Binding a phage gp6-like head-tail connector protein

The binder covers a surface of the phage gp6-like head-tail connector protein from Rhodobacterales that is part helix and part loop. The helices present aromatic and aliphatic side chains bordered by charged ones, and beside them runs a loop rich in small residues. The binder is a 63-residue miniprotein that meets this surface with two helices. All structures and binding effects described here are computed, and none is a laboratory measurement.

Target sequence: MTRIPLEELKRHCQAEGFEDDDALLAGLGEVAERFVADYTRRDLDAAFPEGWPAPCAMAARLLVAHWYRSREAVAEGASAEVPLGVRDLLAPYRDLG

Starting binder: SDEDEEGAQFIILILRIIIRALEEVIKYKEEEGDPANAATIIDLKRLLRLARRLLRKYEAAQQ

Here is the predicted structure of the unmutated complex.
Amino acid sequence: MTRIPLEELKRHCQAEGFEDDDALLAGLGEVAERFVADYTRRDLDAAFPEGWPAPCAMAARLLVAHWYRSREAVAEGASAEVPLGVRDLLAPYRDLG
Amino acid sequence: SDEDEEGAQFIILILRIIIRALEEVIKYKEEEGDPANAATIIDLKRLLRLARRLLRKYEAAQQ
Repeated sequence: MTRIPLEELKRHCQAEGFEDDDALLAGLGEVAERFVADYTRRDLDAAFPEGWPAPCAMAARLLVAHWYRSREAVAEGASAEVPLGVRDLLAPYRDLG
Repeated sequence: SDEDEEGAQFIILILRIIIRALEEVIKYKEEEGDPANAATIIDLKRLLRLARRLLRKYEAAQQ
């Protein structure tokens, strides 16, 4: 499984207990998965058919939580920065050609 | 400073990749045409505009 479960996204975003943002969280999950694949330059589903490596999945969860928390308050530096460690989590999985 | 320049280069890289990912997901959802995604598409487009504005700001600062 390569998709991040909605329940995990809600836990990381402190959105448990209401459903108003479920579609947004799922959409952000799709964006984060695309970002991780583009950043690593890999088809992670093909490379890891039994599921993404845990660091790639964690990076996607952190990105969703970051974007979800920042969606209303556009603090310029804060919304552009990735959570601490996303760069380090993804570094071993980058295909730089 | 050199450390600030390296941080800005990383932010520019990240913003370009985020923008591409947003564009692709928005396009896919618009092509699906599921009305349940209408509000989400609006929110994603707002994030896209913000990311594009930030990218322009960081790119201008590198000139």

Each variant is made from the best design so far, initially the starting binder, and compared with it.

Variant 1. Binder Ile17, in the first helix, rests against target Phe35 and Tyr39. If the design acquires I17L, which direction would binding move? Prediction: probably nowhere; it stays about flat. Leucine reaches the same aromatic rings, which suggests that the branching of the side chain matters little here. Ile17 stays.

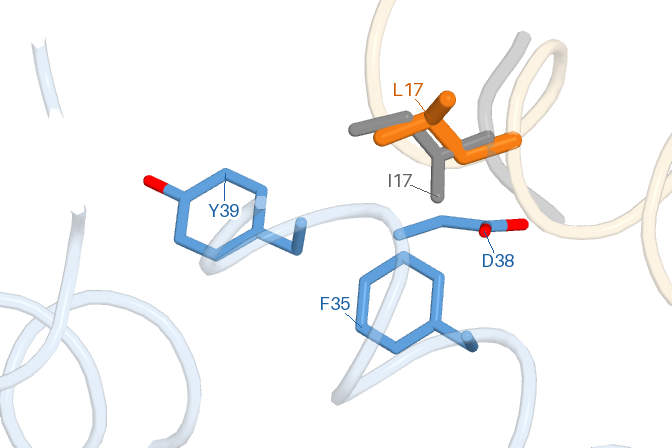
I17L beside target Phe35, Asp38 and Tyr39, with the old side chain gray, the new one orange and target residues blue. Here and below, any dashes link polar atoms that lie close in one sampled model; the description keeps to bonds found in a majority of the models.

Variant 2. Binder Leu44, in the second helix, only grazes target Leu28 and Val31. Could L44Y give the binder a tighter hold? Prediction: no, a looser hold. The variant has no reliable modelled position on the target. A light contact need not mean spare room, and the tyrosine ring may be too large for this space.

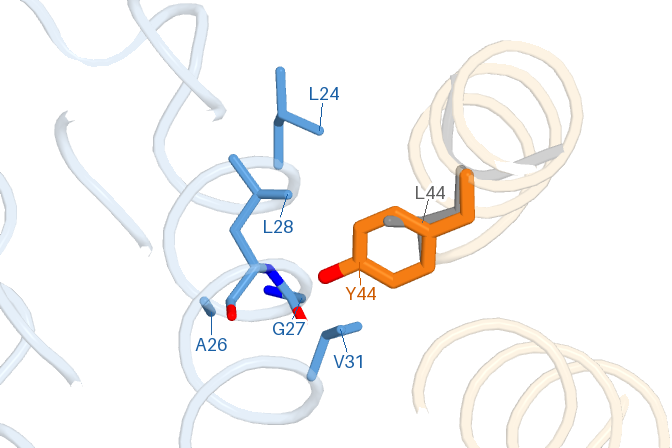
L44Y, overlaid on the earlier pose, near target Leu24, Leu28 and Val31.

Variant 3. I17G removes the side chain that binder Ile17 lays against target Phe35 and Tyr39. Which better describes this variant, a stronger binder or a weaker one? Prediction: neither; it binds about equivalently. Glycine keeps just a faint contact with target Phe35. Since both leucine and glycine are tolerated, the packing at this position seems to contribute little. The design keeps Ile17.

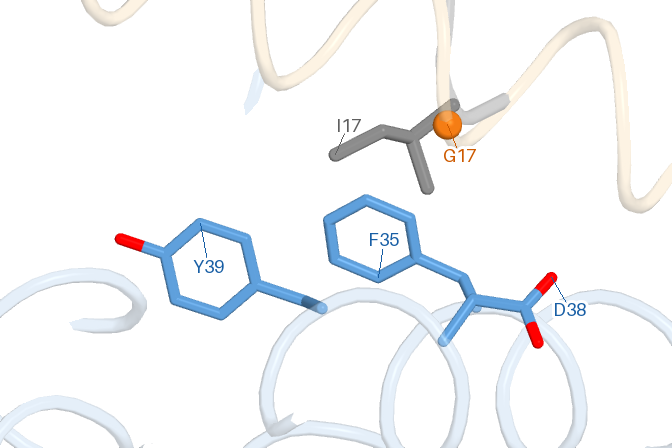
I17G with target Phe35, Asp38 and Tyr39.

Variant 4. The ring of binder Phe10, in the first helix, lies against target Arg87. Does F10A favour binding or disfavour it? Prediction: it disfavours it. No dependable arrangement of the complex emerges. Alanine is probably too short to reach the arginine, and it offers nothing in place of the ring.

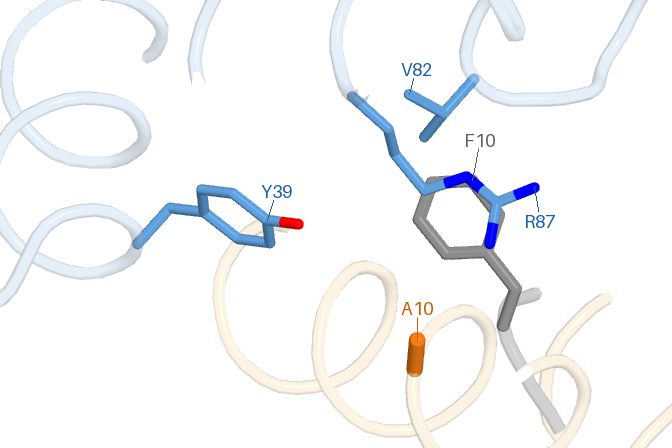
F10A with target Tyr39, Val82 and Arg87.

Variant 5. Binder Thr40, in the second helix, touches target Ala23 and hydrogen-bonds to the backbone of target Leu24. Suppose the design takes on T40W: which way would binding go? Prediction: downward, most likely. The binder's placement becomes uncertain. Threonine can hydrogen-bond at close quarters with a helix, a fit that bulky tryptophan is unlikely to reproduce.

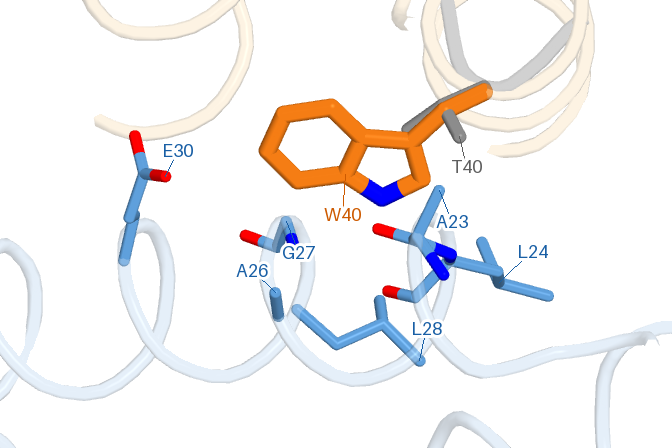
T40W, overlaid on the earlier pose, near target Ala23, Leu24 and Gly27.

Variant 6. Binder Arg53, in the second helix, has no lasting contact with the target. Could R53Y tighten the hold? Prediction: no, it loosens it. The variant finds no convincing pose, and the arginine's contacts do not explain why. Its charge or its tendency to form a helix may matter indirectly.

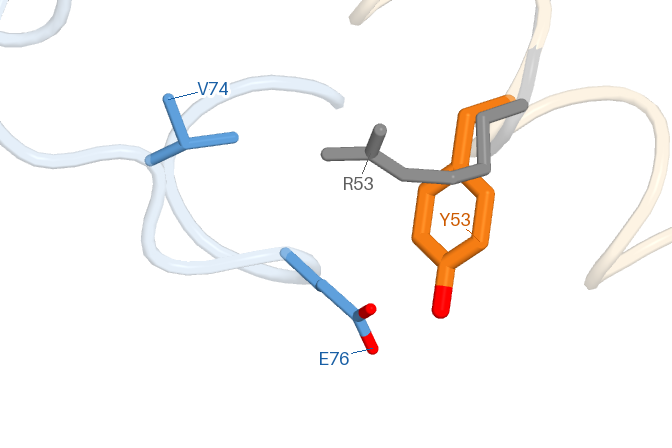
R53Y, overlaid on the earlier pose, near target Val74 and Glu76.

Variant 7. Binder Arg20, in the first helix, just brushes target Asp38. Is the R20A variant a stronger binder than the best design so far, or a weaker one? Prediction: a weaker one. How it sits on the target is unresolved. Opposite charges attract without close packing, so the arginine may do more than its slight contact suggests.

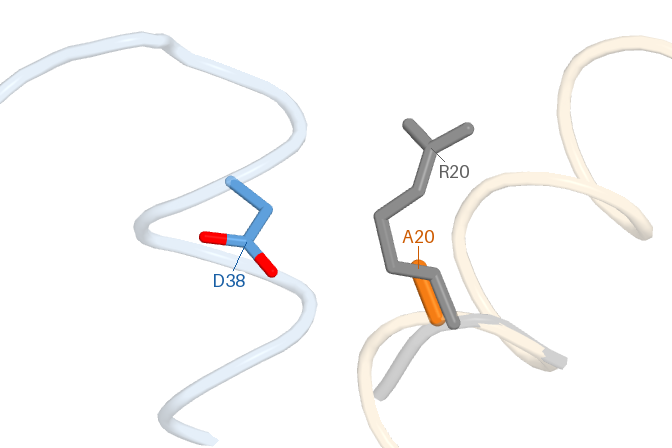
R20A with target Asp38.

Variant 8. Binder Val25, in the first helix, nestles against target Glu30 and Val31. Does V25H work for binding or against it? Prediction: against it. The modelled complex is too uncertain to show new contacts. Histidine is larger and more polar than valine, and probably fits poorly where a compact hydrocarbon meets the target helix.

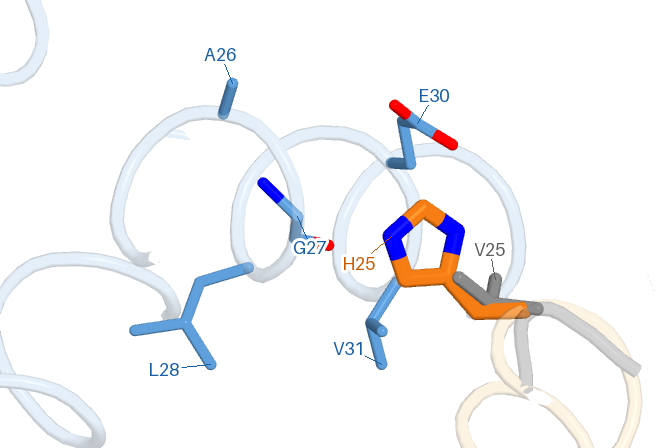
V25H, overlaid on the earlier pose, near target Gly27, Glu30 and Val31.

Variant 9. Binder Asp43, in the second helix, makes glancing contact with target Leu24. With D43K, in which direction would binding move? Prediction: most likely downward. No well-defined pose results. Lysine might seem suited to the acidic stretch just before target Leu24, but the charge reversal may instead disturb the binder's second helix, which is already rich in positive residues.

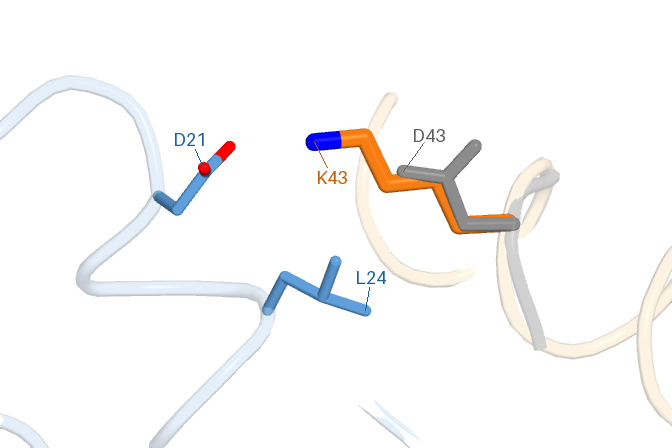
D43K, overlaid on the earlier pose, near target Asp21 and Leu24.

Variant 10. F10E puts an acidic side chain where the ring of binder Phe10 meets target Arg87. Could it give a tighter hold? Prediction: yes, a tighter hold. Glu10 still lies against target Arg87 and adds a hydrogen bond to target Tyr39. Elsewhere, binder Ile14 gains contact with target Arg87 and binder Leu47 with target Ala80, while binder Leu54 trades target Glu76 for Glu81. Taken with the alanine result, this suggests that the position needs reach and benefits from a polar tip near the arginine. F10E is carried forward.

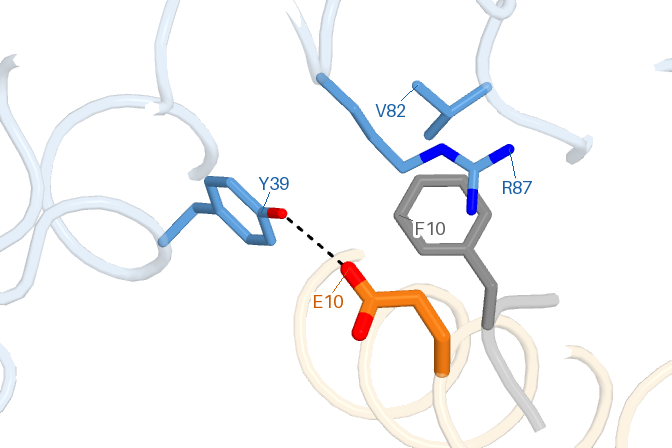
F10E with target Tyr39, Val82 and Arg87.

Variant 11. Binder Ile14, in the first helix, now sits among target Phe35, Tyr39, Val82 and Arg87. Does I14M make a stronger binder or a weaker one? Prediction: a stronger binder. Met14 keeps target Phe35, Tyr39 and Val82 but gives up Arg87, and binder Glu10 now also presses against target Tyr39. The flexible, unbranched methionine may conform better to this hydrophobic patch and let its neighbour settle. I14M joins the best design so far.

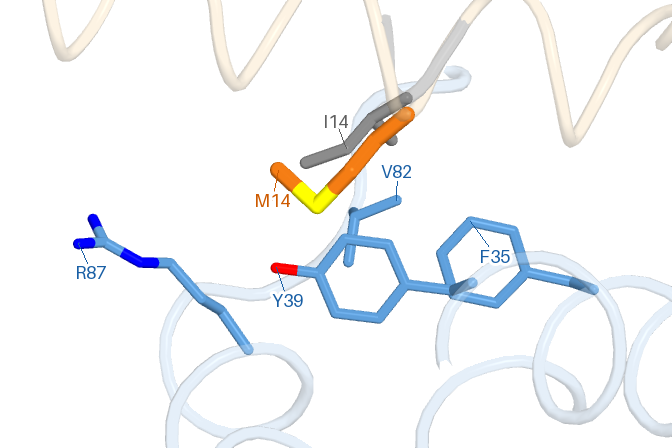
I14M with target Phe35, Tyr39, Val82 and Arg87.

Variant 12. Binder Ala21, in the first helix, at this stage lightly touches target Val31, Arg34 and Phe35. Does A21W favour binding or disfavour it? Prediction: it strongly disfavours it. The binder can no longer be placed with confidence. Alanine apparently faces the target helix across a narrow gap, where tryptophan would wedge the proteins apart.

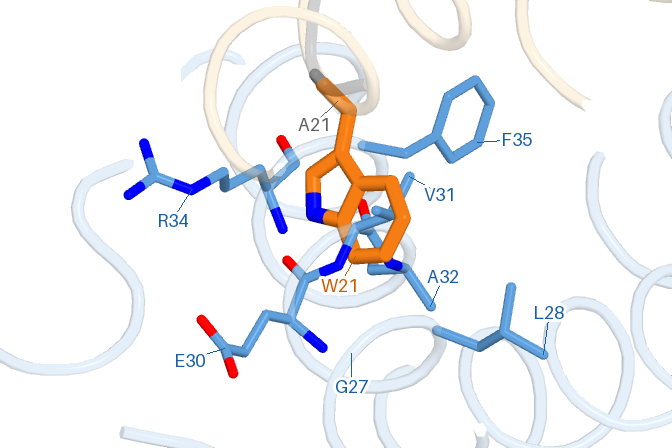
A21W, overlaid on the earlier pose, near target Val31, Arg34 and Phe35.

Variant 13. Binder Leu50, in the second helix, scarcely reaches Ala80 in the target's loop. If the design acquires L50S, where would binding go? Prediction: upward, most likely. Ser50 hydrogen-bonds to target Ser79 and to the backbone of target Gly77. Binder Ile18 loses contact with target Val82, and binder Arg46 loses a hydrogen bond to the backbone of target Arg71. A loop of small residues leaves its backbone accessible, so a short hydroxyl side chain probably gains enough to outweigh those losses. L50S is kept.

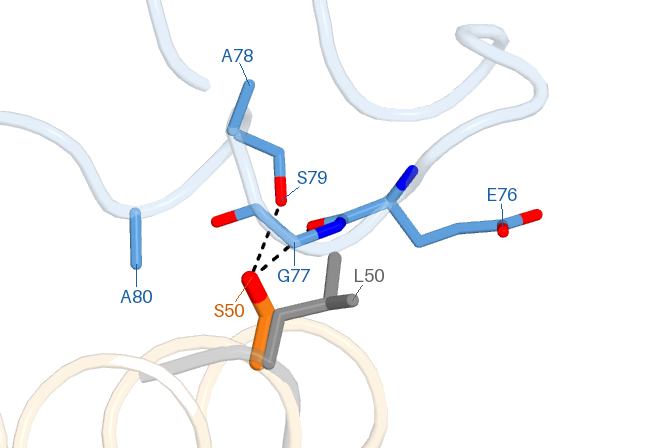
L50S with target Gly77, Ser79 and Ala80.

Variant 14. Binder Asp43 by now rests against target Leu24. Could D43Q firm up the hold? Prediction: yes, a firmer hold. Gln43 keeps that contact, and binder Ser50 gains a hydrogen bond to the backbone of target Ala80. Lysine fares poorly here in an earlier design, so the benefit may lie in neutrality: glutamine can cover the leucine without bringing a charge of either sign against it. D43Q is carried forward.

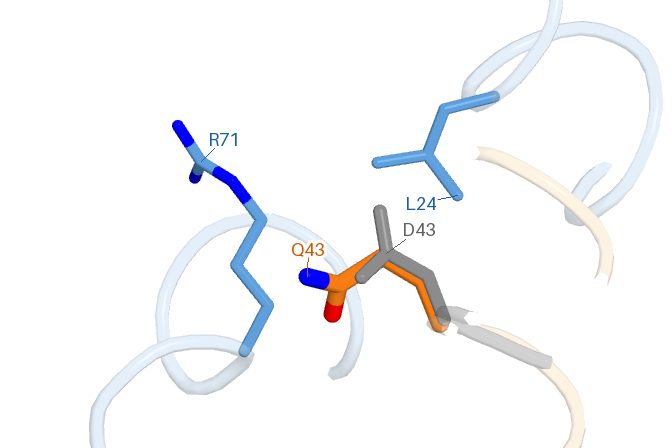
D43Q with target Leu24 and Arg71.

Variant 15. Binder Lys29, late in the first helix, forms a salt bridge with target Glu30. Which describes the K29N variant, a stronger binder or a weaker one? Prediction: a far weaker one. Asn29 makes no steady contact, and binder Ser50 loses its hydrogen bond to target Ser79. Asparagine has neither the length nor the charge for the salt bridge, which may help keep the whole binder aligned.

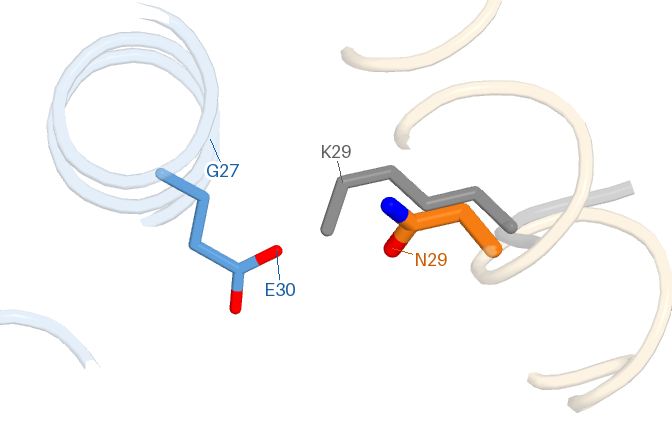
K29N with target Gly27 and Glu30.

Variant 16. Binder Thr40 now lies against both target Ala23 and Leu24, still hydrogen-bonded to the latter's backbone. In this changed setting, does T40W help binding or hinder it? Prediction: it hinders it greatly. The binder shifts, leaving Trp40 without a stable partner. Binder Val25 parts from target Arg34, and binder Leu47 and Ser50 both lose target Ser79. As in the earlier T40W variant, the likely cause is bulk in place of a small polar anchor.

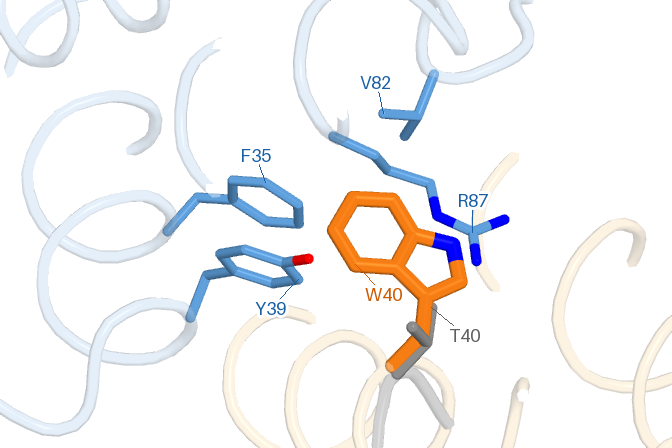
T40W, with the earlier binder overlaid on the variant's pose and target Phe35, Tyr39, Val82 and Arg87 drawn.

Variant 17. Binder Ser50 hydrogen-bonds to target Ser79 and to the backbone of target Gly77 and Ala80. Which way would S50I move binding? Prediction: downward, most likely. Ile50 leans on target Glu76, Gly77 and Ala80, without the hydrogen bonds. Binder Leu15 gains contact with target Ala80, but binder Glu10 and Leu13 lose their packing against target Tyr39. With leucine and isoleucine both behind serine, the loop appears to prefer a small polar partner here.

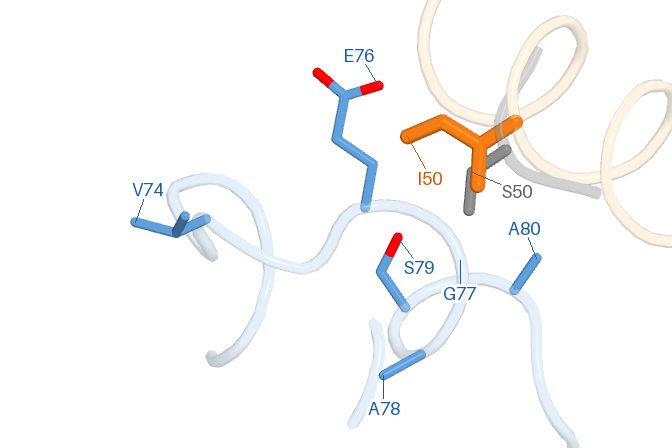
S50I with target Glu76, Gly77, Ser79 and Ala80.

Variant 18. Binder Val25 currently fits against target Glu30, Val31 and Arg34. Could V25K give a tighter hold? Prediction: no, a much looser one. The variant yields no trustworthy pose. Although lysine could in principle pair with target Glu30, it would also bring positive charge near target Arg34. Like histidine, it probably spoils a snug nonpolar fit.

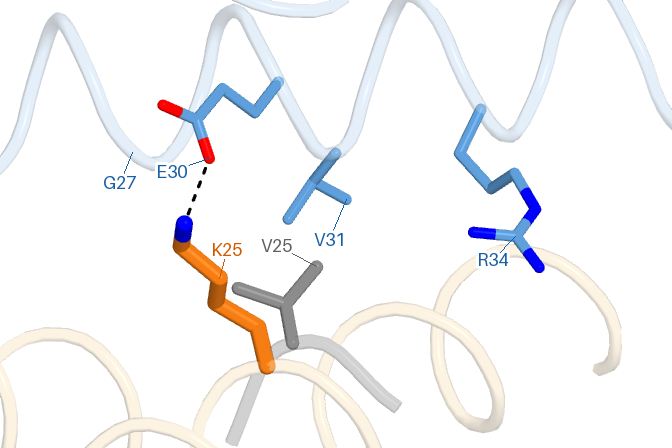
V25K with target Glu30, Val31 and Arg34.

Variant 19. Binder Ala36, near the start of the second helix, makes marginal contact with target Ala23. Does A36P favour binding or disfavour it? Prediction: it disfavours it heavily. The complex has no clear modelled arrangement, and so slight a contact hardly explains that. A proline directly after binder Pro35 may distort the turn that positions the second helix.

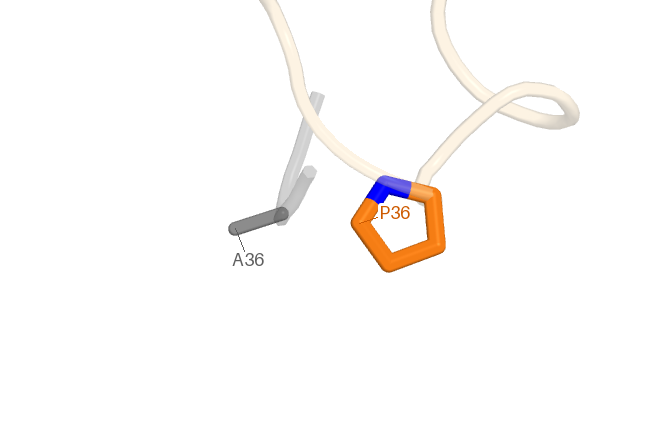
A36P, overlaid on the earlier pose, with no target residue close enough to draw.

The best design overall carries F10E, I14M, D43Q and L50S. It is predicted to bind far better than the starting binder, and its interface is modelled with confidence.

Final binder: SDEDEEGAQEIILMLRIIIRALEEVIKYKEEEGDPANAATIIQLKRLLRSARRLLRKYEAAQQ

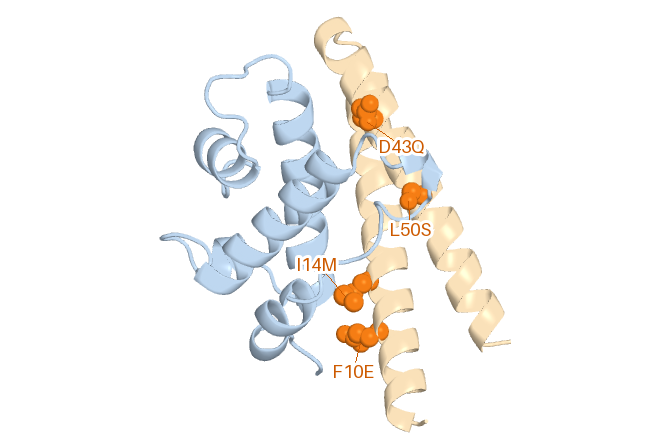
The final complex, with the target pale blue, the binder pale orange and side chains that differ from the start as orange spheres.

What, then, does this target want from a binder? Along the first helix, the predictions favour a hydrophobic centre, with binder Met14 on target Phe35, Tyr39 and Val82. Binder Ile18 on target Phe35 and Trp67, and binder Leu22 on target Val31, extend that centre, though neither is varied here. Position 17 is tolerant, whereas binder Ala21 and Val25 seem to need small or compact nonpolar side chains. Around the centre, complementary charges are favoured. Binder Lys29 pairs with target Glu30 and binder Glu24 with target Arg34, while binder Glu10 hydrogen-bonds to target Tyr39 and, in the final model, forms a salt bridge with target Arg94.

Along the second helix, the predictions favour neutral polar side chains: binder Thr40 and Gln43 at target Leu24, and binder Ser50 at the target's loop, flanked by the packing of binder Leu47 and Leu54. They argue against large rings at binder positions 21, 25, 40 and 44, lysine at 25 or 43, a bulky hydrophobic residue at 50 and proline at 36. They also discourage cutting back the long side chains at positions 10, 20 and 29, or exchanging binder Arg53 for tyrosine, even though it has no steady partner on the target.